Designing a nanobody against a bacterial DUF3467 protein

A phenylalanine in a loop, with another right beside it, is the most distinctive residue of this site on a bacterial DUF3467 domain-containing protein. Much of the surrounding surface is polar or charged. The binder is a nanobody, numbered sequentially along its chain rather than by an antibody convention. All structures and binding effects described here are inferred by computation, and none is measured.

The target sequence: MSTTTYFEENLYPPKYEDGKADKTKSPFTLDVAVSNFFGDSHQVYLRTTDENRKEITLHLTKEQAYSLAEALESAASYIGYDNT

The starting nanobody: QVQLVESGGGSVQAGGSLRLSCAASGRTDDIYAMAWFRQAPGKERENVAVISRSGDYIYYAESVKGRFTISRDNAKNTVYLQMNSLKPEDTAVYYCAAMVRVYRGSGIYTYLDYWGQGTQVTVSS

Here is the predicted structure of the unmutated complex.
């Protein structure tokens, strides 16, 4: 097994009217993957794809991965309300 | 629903050549990239070469650079591994692999690895 996937969610662009998710638009599925499919060692990626086969795969160093996790935690902590 | 079938394995003497083929079937439009891996007795499976769907990205393991060439058919259904200047340490089962876009339901798409059953390559001194 060369690939393990974490966090696998549909994410939506924001609505013009209130900034919340616009579920009338096609989402992108975003995940975090650890894989050695593309080289000699396992690497960390952020990956997206959608229903139209558009895709982006971005490499993260270990430090970038830790930094992104900390940033996400900080952003979520900033708001004191349920934003769903 | 992607199936991969390897062929072209066999026995050769050191310095010889072999050409491996991997035929993909099923939802081949969902294949993002294809690769060759190999597993020698008592060792972990290792990446040998990778080619993207477009052919614009190609990777080789250091141990095979300059000797092996990965390529794809214009039909996008078959990937090849040309193996030149073979050495006894190249002896392994060679697996074709594909990174495939799959639908998980509820609007979720992801990429999973699919594997062939493998073909034996034996290089004798």
């Amino acid at each position: 097994m060369s690939t393990t996937t974490y966090f696998e969610e549909n994410l939506y662009p924001p609505k013009y009217e209130d900034g919340k998710a616009d579920k009338t638009k096609s989402p992108f599925t975003l995940d975090v993957a650890v894989s050695n499919f593309f080289g000699d060692s396992h690497q960390v990626y952020l990956r997206t794809t959608d229903e139209n086969r558009k895709e982006i795969t971005l490499h993260l160093t270990k430090e970038q991965a830790y930094s992104l996790a900390e940033a996400l935690e900080s952003a979520a902590s900033y708001i004191g309300y349920d934003n769903t | 629903q992607v199936q991969l079938v390897e062929s072209g394995g066999g026995s050769v003497q050191a310095g010889g050549s072999l050409r491996l083929s991997c035929a993909a079937s099923g939802r081949t439009d969902d294949i993002y990239a294809m690769a060759w891996f190999r597993q020698a007795p008592g060792k972990e499976r290792e990446n040998v070469a990778v080619i993207s769907r477009s052919g614009d990205y190609i990777y080789y393991a250091e141990s095979v650079k300059g000797r092996f060439t990965i390529s794809r058919d214009n039909a996008k259904n078959t990937v090849y591994l040309q193996m030149n200047s073979l050495k006894p340490e190249d002896t392994a089962v060679y697996y074709c692999a594909a990174m495939v876009r799959v639908y998980r339901g509820s609007g979720i798409y992801t990429y999973l690895d699919y594997w062939g059953q493998g073909t034996q390559v034996t290089v004798s001194s």

That phenylalanine is the target's Phe37, and its neighbor is Phe38. In the starting model, the binder's Ala35, Val50, Met99 and its own Phe37 gather around this loop. The binder's CDR3 runs along the target's strands, meeting Glu8, Thr29, Arg47 and Thr49, while CDR1 reaches the target's Arg53. Each design makes one replacement in the nanobody and is compared with the parent, the best design up to that point.

1. What happens when Y32S trims a CDR1 tyrosine that rests against the target's Phe38 and Glu55? The design scores above the starting sequence and becomes the parent. Ser32 only grazes Glu55. Elsewhere, the binder's Asp113 settles against the target's Ser2, and its Tyr109 loses touch with Glu51. The ring may have been an awkward fit, though the contacts alone do not explain the gain.

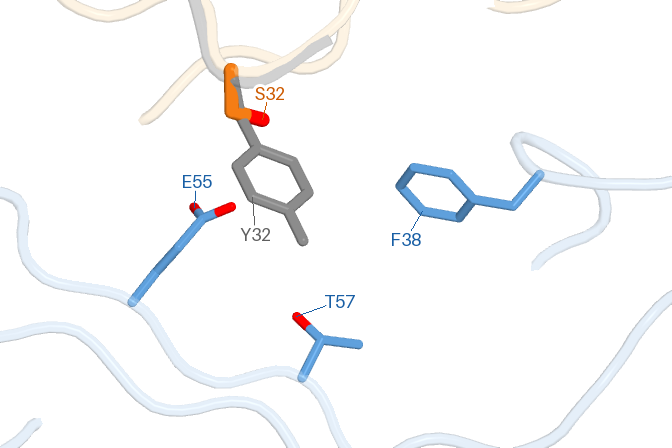
Y32S is shown with the target's Phe38, Glu55 and Thr57; in the close-ups the old side chain is gray, the new one orange and the target's residues blue. The close-ups each come from a single predicted structure, whose polar contacts are dashed; a bond that most other predictions lack is treated as absent in the text.

2. The binder's Tyr109, in CDR3, hydrogen-bonds through its backbone to the target's Thr29, so what follows from Y109L? The replacement is expected to hurt, and the parent stays. The model cannot place this variant reliably, so there are no new contacts to read. Leucine has the same backbone groups, which suggests that the side chain matters too, perhaps because a purely hydrophobic one suits this polar area poorly.

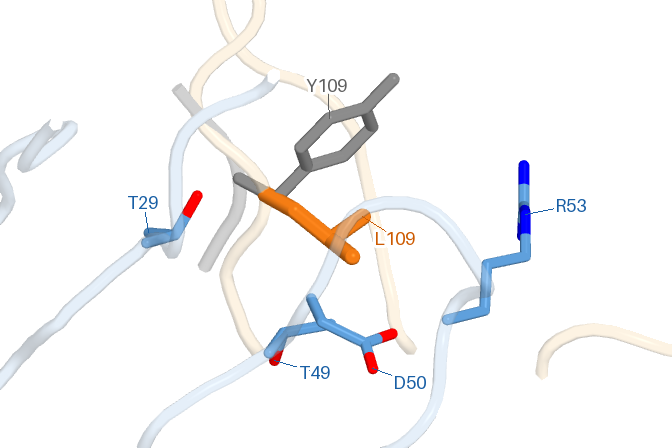
Y109L is shown with the target's Thr29, Thr49, Asp50 and Arg53.

3. How does a small polar residue fare at the same backbone link to Thr29, with Y109S? It is inferior by the score and is set aside. Its placement is also uncertain. Serine keeps a hydroxyl but has little of tyrosine's reach, so polarity alone seems insufficient.

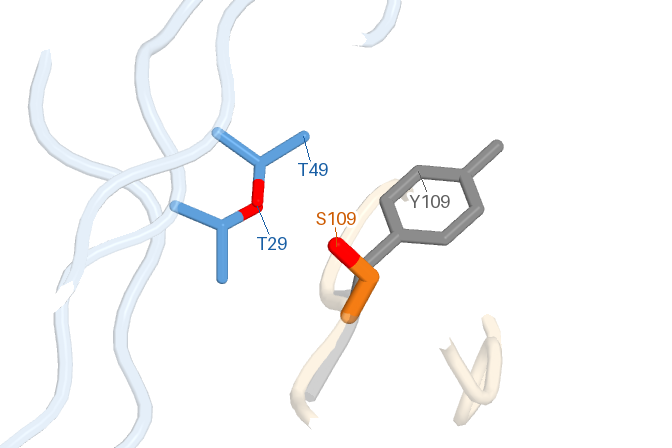
Y109S is shown with the target's Thr29 and Thr49.

4. Val50, in the binder's CDR2, lies against the target's Phe37 and Phe38. What does adding an aromatic ring with V50Y do? The calculation strongly disfavors it, and valine stays. No dependable arrangement of the complex emerges. Aromatic rings often pair well, but they need room, and valine probably already fills the space beside these phenylalanines.

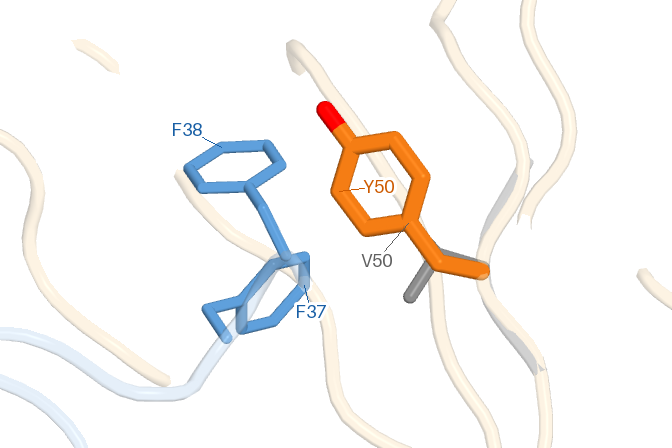
V50Y, laid onto the parent's pose, is shown with the target's Phe37 and Phe38.

5. What about Y109Q, which puts an amide side chain on the CDR3 residue whose backbone bonds to Thr29? It scores about level with the parent, which is retained. Gln109 keeps that bond, leans on the target's Thr49 and hydrogen-bonds to the backbone of Asp50. Meanwhile the binder's Arg101 gives up its bonds to those same residues, and a backbone bond to the target's Asn10 shifts from Gly107 to Ser106. Gains and losses may cancel. Taken with leucine and serine, this suggests that the position needs both length and a polar tip.

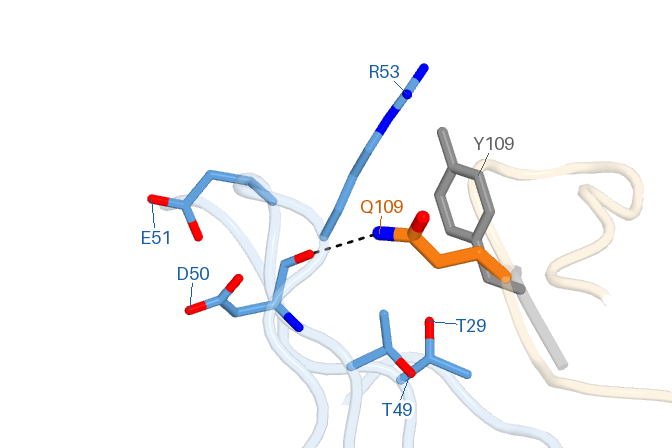
Y109Q is shown with the target's Thr29, Thr49, Asp50, Glu51 and Arg53.

6. Next door in CDR3, Ile108 rests on the target's Glu8. How does I108F compare? It scores below the parent and is dropped. The model is unsure how this variant sits on the target. One plausible reading is that a broad, rigid ring fits against the strand less well than a compact branched side chain.

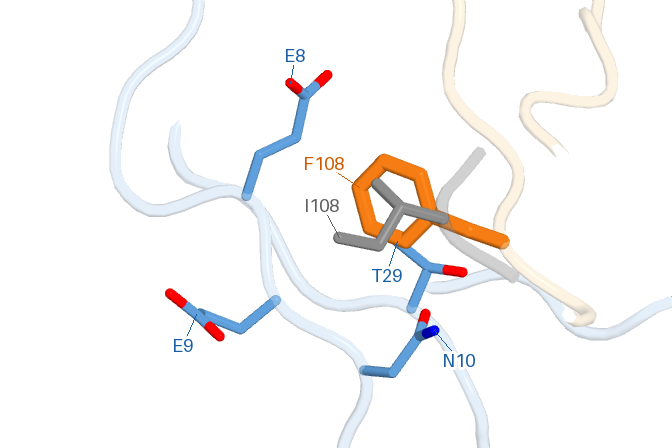
I108F is shown with the target's Glu8, Glu9, Asn10 and Thr29.

7. Ser106 of CDR3 only brushes the target's Asn10, so what does the large ring of S106F change? The calculation is essentially indifferent, and serine is kept. Phe106 has just as faint a contact with Asn10. This side chain probably points away from the interface, where added bulk finds little to meet.

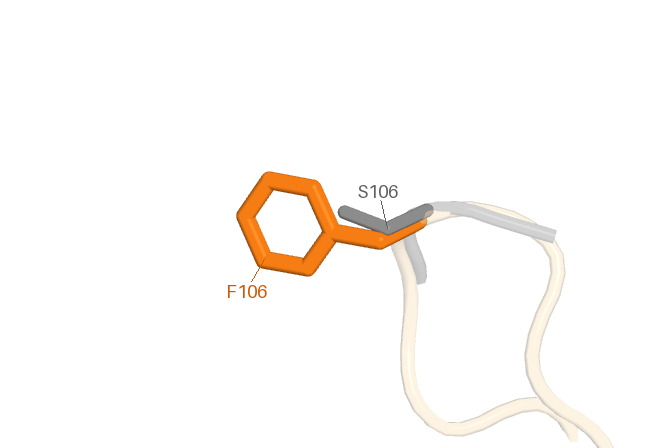
S106F is shown, with no target residue close enough to be drawn.

8. What if V50L lengthens the CDR2 valine against the target's Phe37 and Phe38 by one carbon? The design falls far below the parent by the score and is discarded. It yields no trustworthy binding geometry. Since leucine and tyrosine are both heavily penalized, the likely lesson is that this position needs valine's small size or its branching close to the backbone, and that being hydrophobic is not enough.

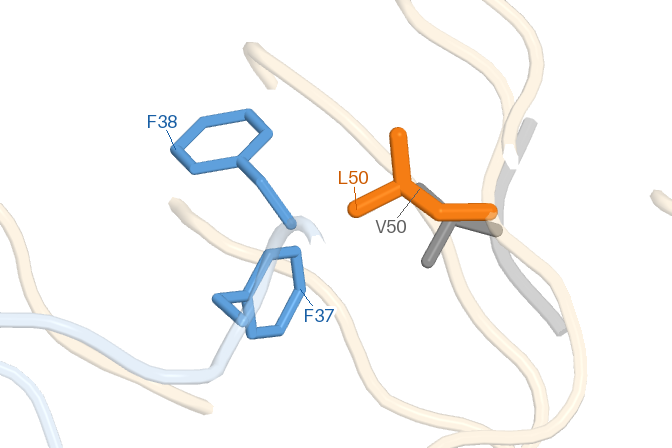
V50L is shown with the target's Phe37 and Phe38.

9. What is the effect of I108V, which removes a carbon from the CDR3 residue lying on the target's Glu8? It is expected neither to help nor to hurt appreciably, so isoleucine remains. Val108 holds the contact with Glu8. Isoleucine and valine both branch at the beta carbon, a shape that suits extended backbones, and this may be what phenylalanine lacks.

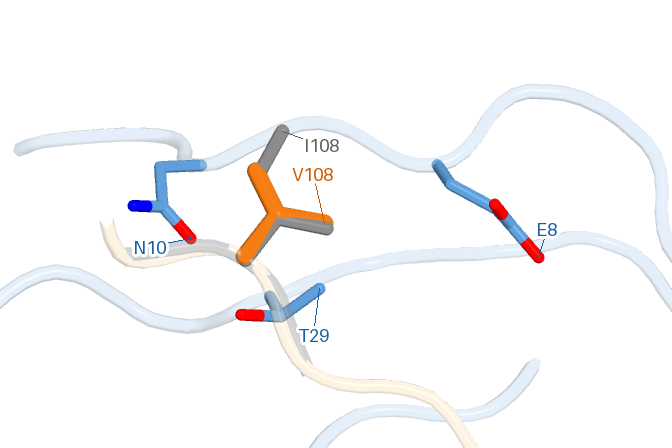
I108V is shown with the target's Glu8, Asn10 and Thr29.

10. Ala98, near the base of CDR3, makes only a glancing contact with the target's Phe37. Where does A98L leave the design? It is disfavored by the calculation and is not carried forward. The variant's position on the target is unresolved. A faint contact need not mean empty space, and leucine may crowd the nanobody's own structure beneath the loop.

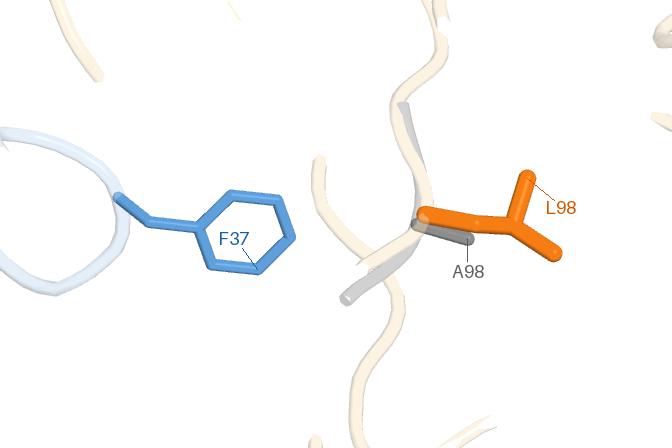
A98L is shown with the target's Phe37.

11. In CDR1, Asp30 forms a salt bridge with the target's Arg53. What comes of exchanging it for an aromatic residue with D30Y? The design is inferior by the score, and aspartate stays. The model offers no reliable contacts for it. Tyrosine can stack against arginine, but it cannot supply a negative charge, and losing that pairing is the simplest explanation.

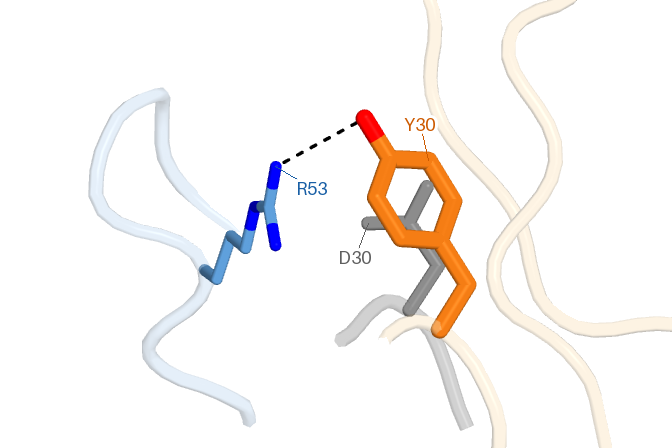
D30Y is shown with the target's Arg53.

12. Met99 of CDR3 presses against the target's Phe37, so how does M99F, which offers one ring to another, perform? It is expected to hurt badly and is rejected. The complex is no longer modelled with confidence. Methionine is slender and can bend around a neighbor, whereas a rigid ring may take up space that the target's phenylalanine needs.

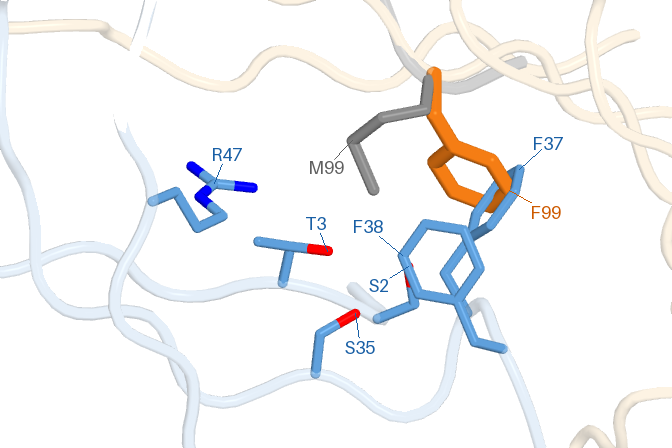
M99F, laid onto the parent's pose, is shown with the target's Ser2, Thr3, Ser35, Phe37, Phe38 and Arg47.

13. What does reversing a charge do, when R104D replaces the CDR3 arginine that forms a salt bridge with the target's Glu8? The variant scores below the parent, which keeps its arginine. Its binding mode is uncertain, but chemistry offers a ready inference: aspartate removes an attraction and puts a negative charge near an acidic residue.

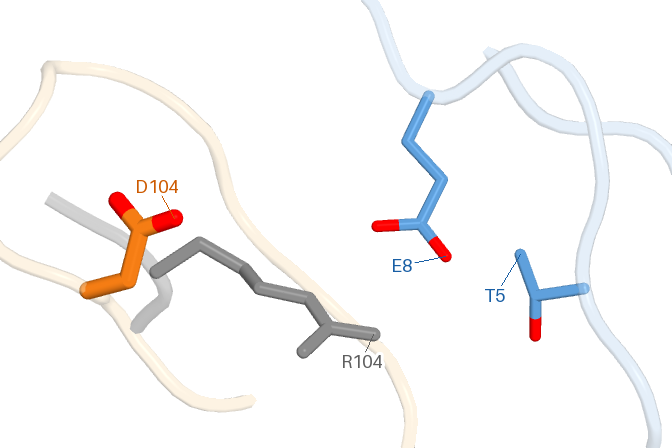
R104D is shown with the target's Thr5 and Glu8.

14. How does M99L fare, putting a side chain of about methionine's size against the target's Phe37? The calculation disfavors it, though less severely than phenylalanine, and methionine is retained. Again the model settles on no convincing placement. Both replacements are hydrophobic and both branch at the gamma carbon, so this spot appears to need an unbranched, flexible chain.

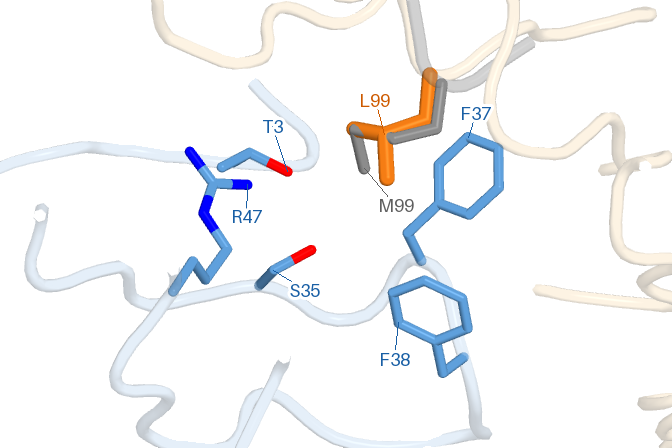
M99L is shown with the target's Thr3, Ser35, Phe37, Phe38 and Arg47.

15. Arg101 of CDR3 hydrogen-bonds to the target's Thr49 and the backbone of Asp50, and it lies against Arg53, which shares its positive charge. What does R101W do here? It is far superior by the score and becomes the parent, carrying Ser32 with it. Trp101 still bonds to the Asp50 backbone and lies against Glu51 and Arg53, without the bond to Thr49. The binder's Asn47, Ile108 and Tyr109 gain contacts with the target's Gly39, Thr29 and Asp50, respectively, while its Thr110 and Tyr111 lose hydrogen bonds to Glu8 and Thr49. Tryptophan probably both removes a repulsion and gives Arg53 an aromatic face to rest on, although this design cannot separate those effects.

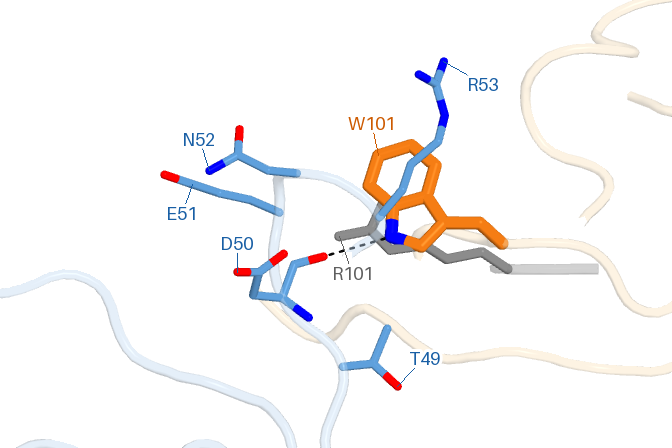
R101W is shown with the target's Thr49, Asp50, Glu51, Asn52 and Arg53.

16. Ser32 in CDR1 scarcely reaches the target's Glu55, so what does restoring some bulk with S32L bring? The design scores about the same as the parent, and serine stays. Leu32 makes fuller contact with Glu55, but the binder's Met99 loses contact with the target's Phe38, and its Asp113 loses a hydrogen bond to Ser2. The position seems to accept a small or medium side chain, with little reward for touching Glu55.

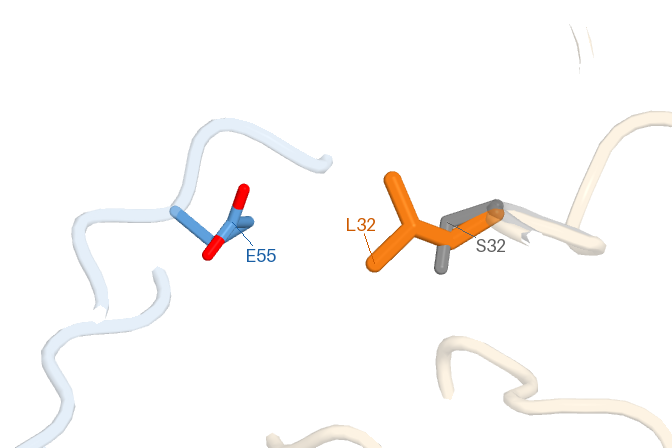
S32L is shown with the target's Glu55.

17. Ala97, at the base of CDR3, is only just in reach of the target's Phe37. What happens when A97G removes its methyl group? The design is favored by the calculation and becomes the parent. Gly97 has equally little contact with Phe37, but the binder's framework residue Trp115 now meets that ring and leaves the target's Ser2. The binder's Ala33 loses contact with the ring, and its Asp113 loses a hydrogen bond to Ser2. The benefit is probably indirect, with the freed space letting tryptophan and phenylalanine come together.

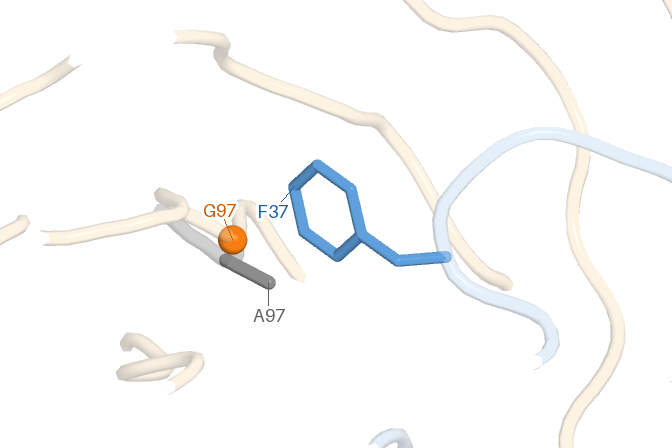
A97G is shown with the target's Phe37.

The best design overall is Y32S+A97G+R101W. It scores far above the starting nanobody, and its interface is predicted with moderate confidence.

Its sequence: QVQLVESGGGSVQAGGSLRLSCAASGRTDDISAMAWFRQAPGKERENVAVISRSGDYIYYAESVKGRFTISRDNAKNTVYLQMNSLKPEDTAVYYCGAMVWVYRGSGIYTYLDYWGQGTQVTVSS

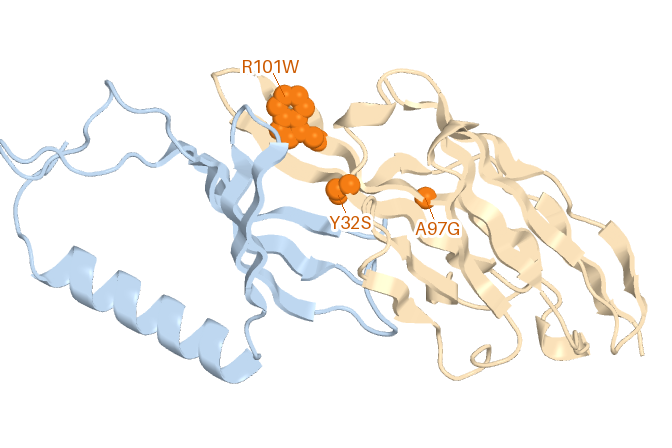
The whole final complex is shown with the target in pale blue, the binder in pale orange and the side chains that differ from the start as orange spheres.

What does this target want from a binder? The predictions favor, above all, a close-fitting hydrophobic pocket for the target's Phe37 and Phe38. On the binder, that means compact Val50 and flexible Met99, supported by Ala35, its own Phe37 and Trp115, with glycine at 97 and alanine at 98. The binder's Asn47, Tyr57 and Tyr59 hydrogen-bond to the backbone of the same target loop, though no replacement tests them.

Near the target's Arg53, the predictions favor tryptophan at binder position 101 and aspartate at 30, while the target's Glu8 is best met by keeping Arg104. Along the strands, where the CDR3 backbone bonds to the target's Asn10, Thr29 and Arg47, they favor isoleucine or valine at 108 and a long, polar-tipped tyrosine or glutamine at 109. Serine or leucine serves at 32, and 106 takes serine or phenylalanine equally well.

The things to avoid, by these predictions, are bulkier or differently branched side chains around the target's phenylalanines, a ring at binder position 108, the loss of either salt bridge, and like charges facing each other.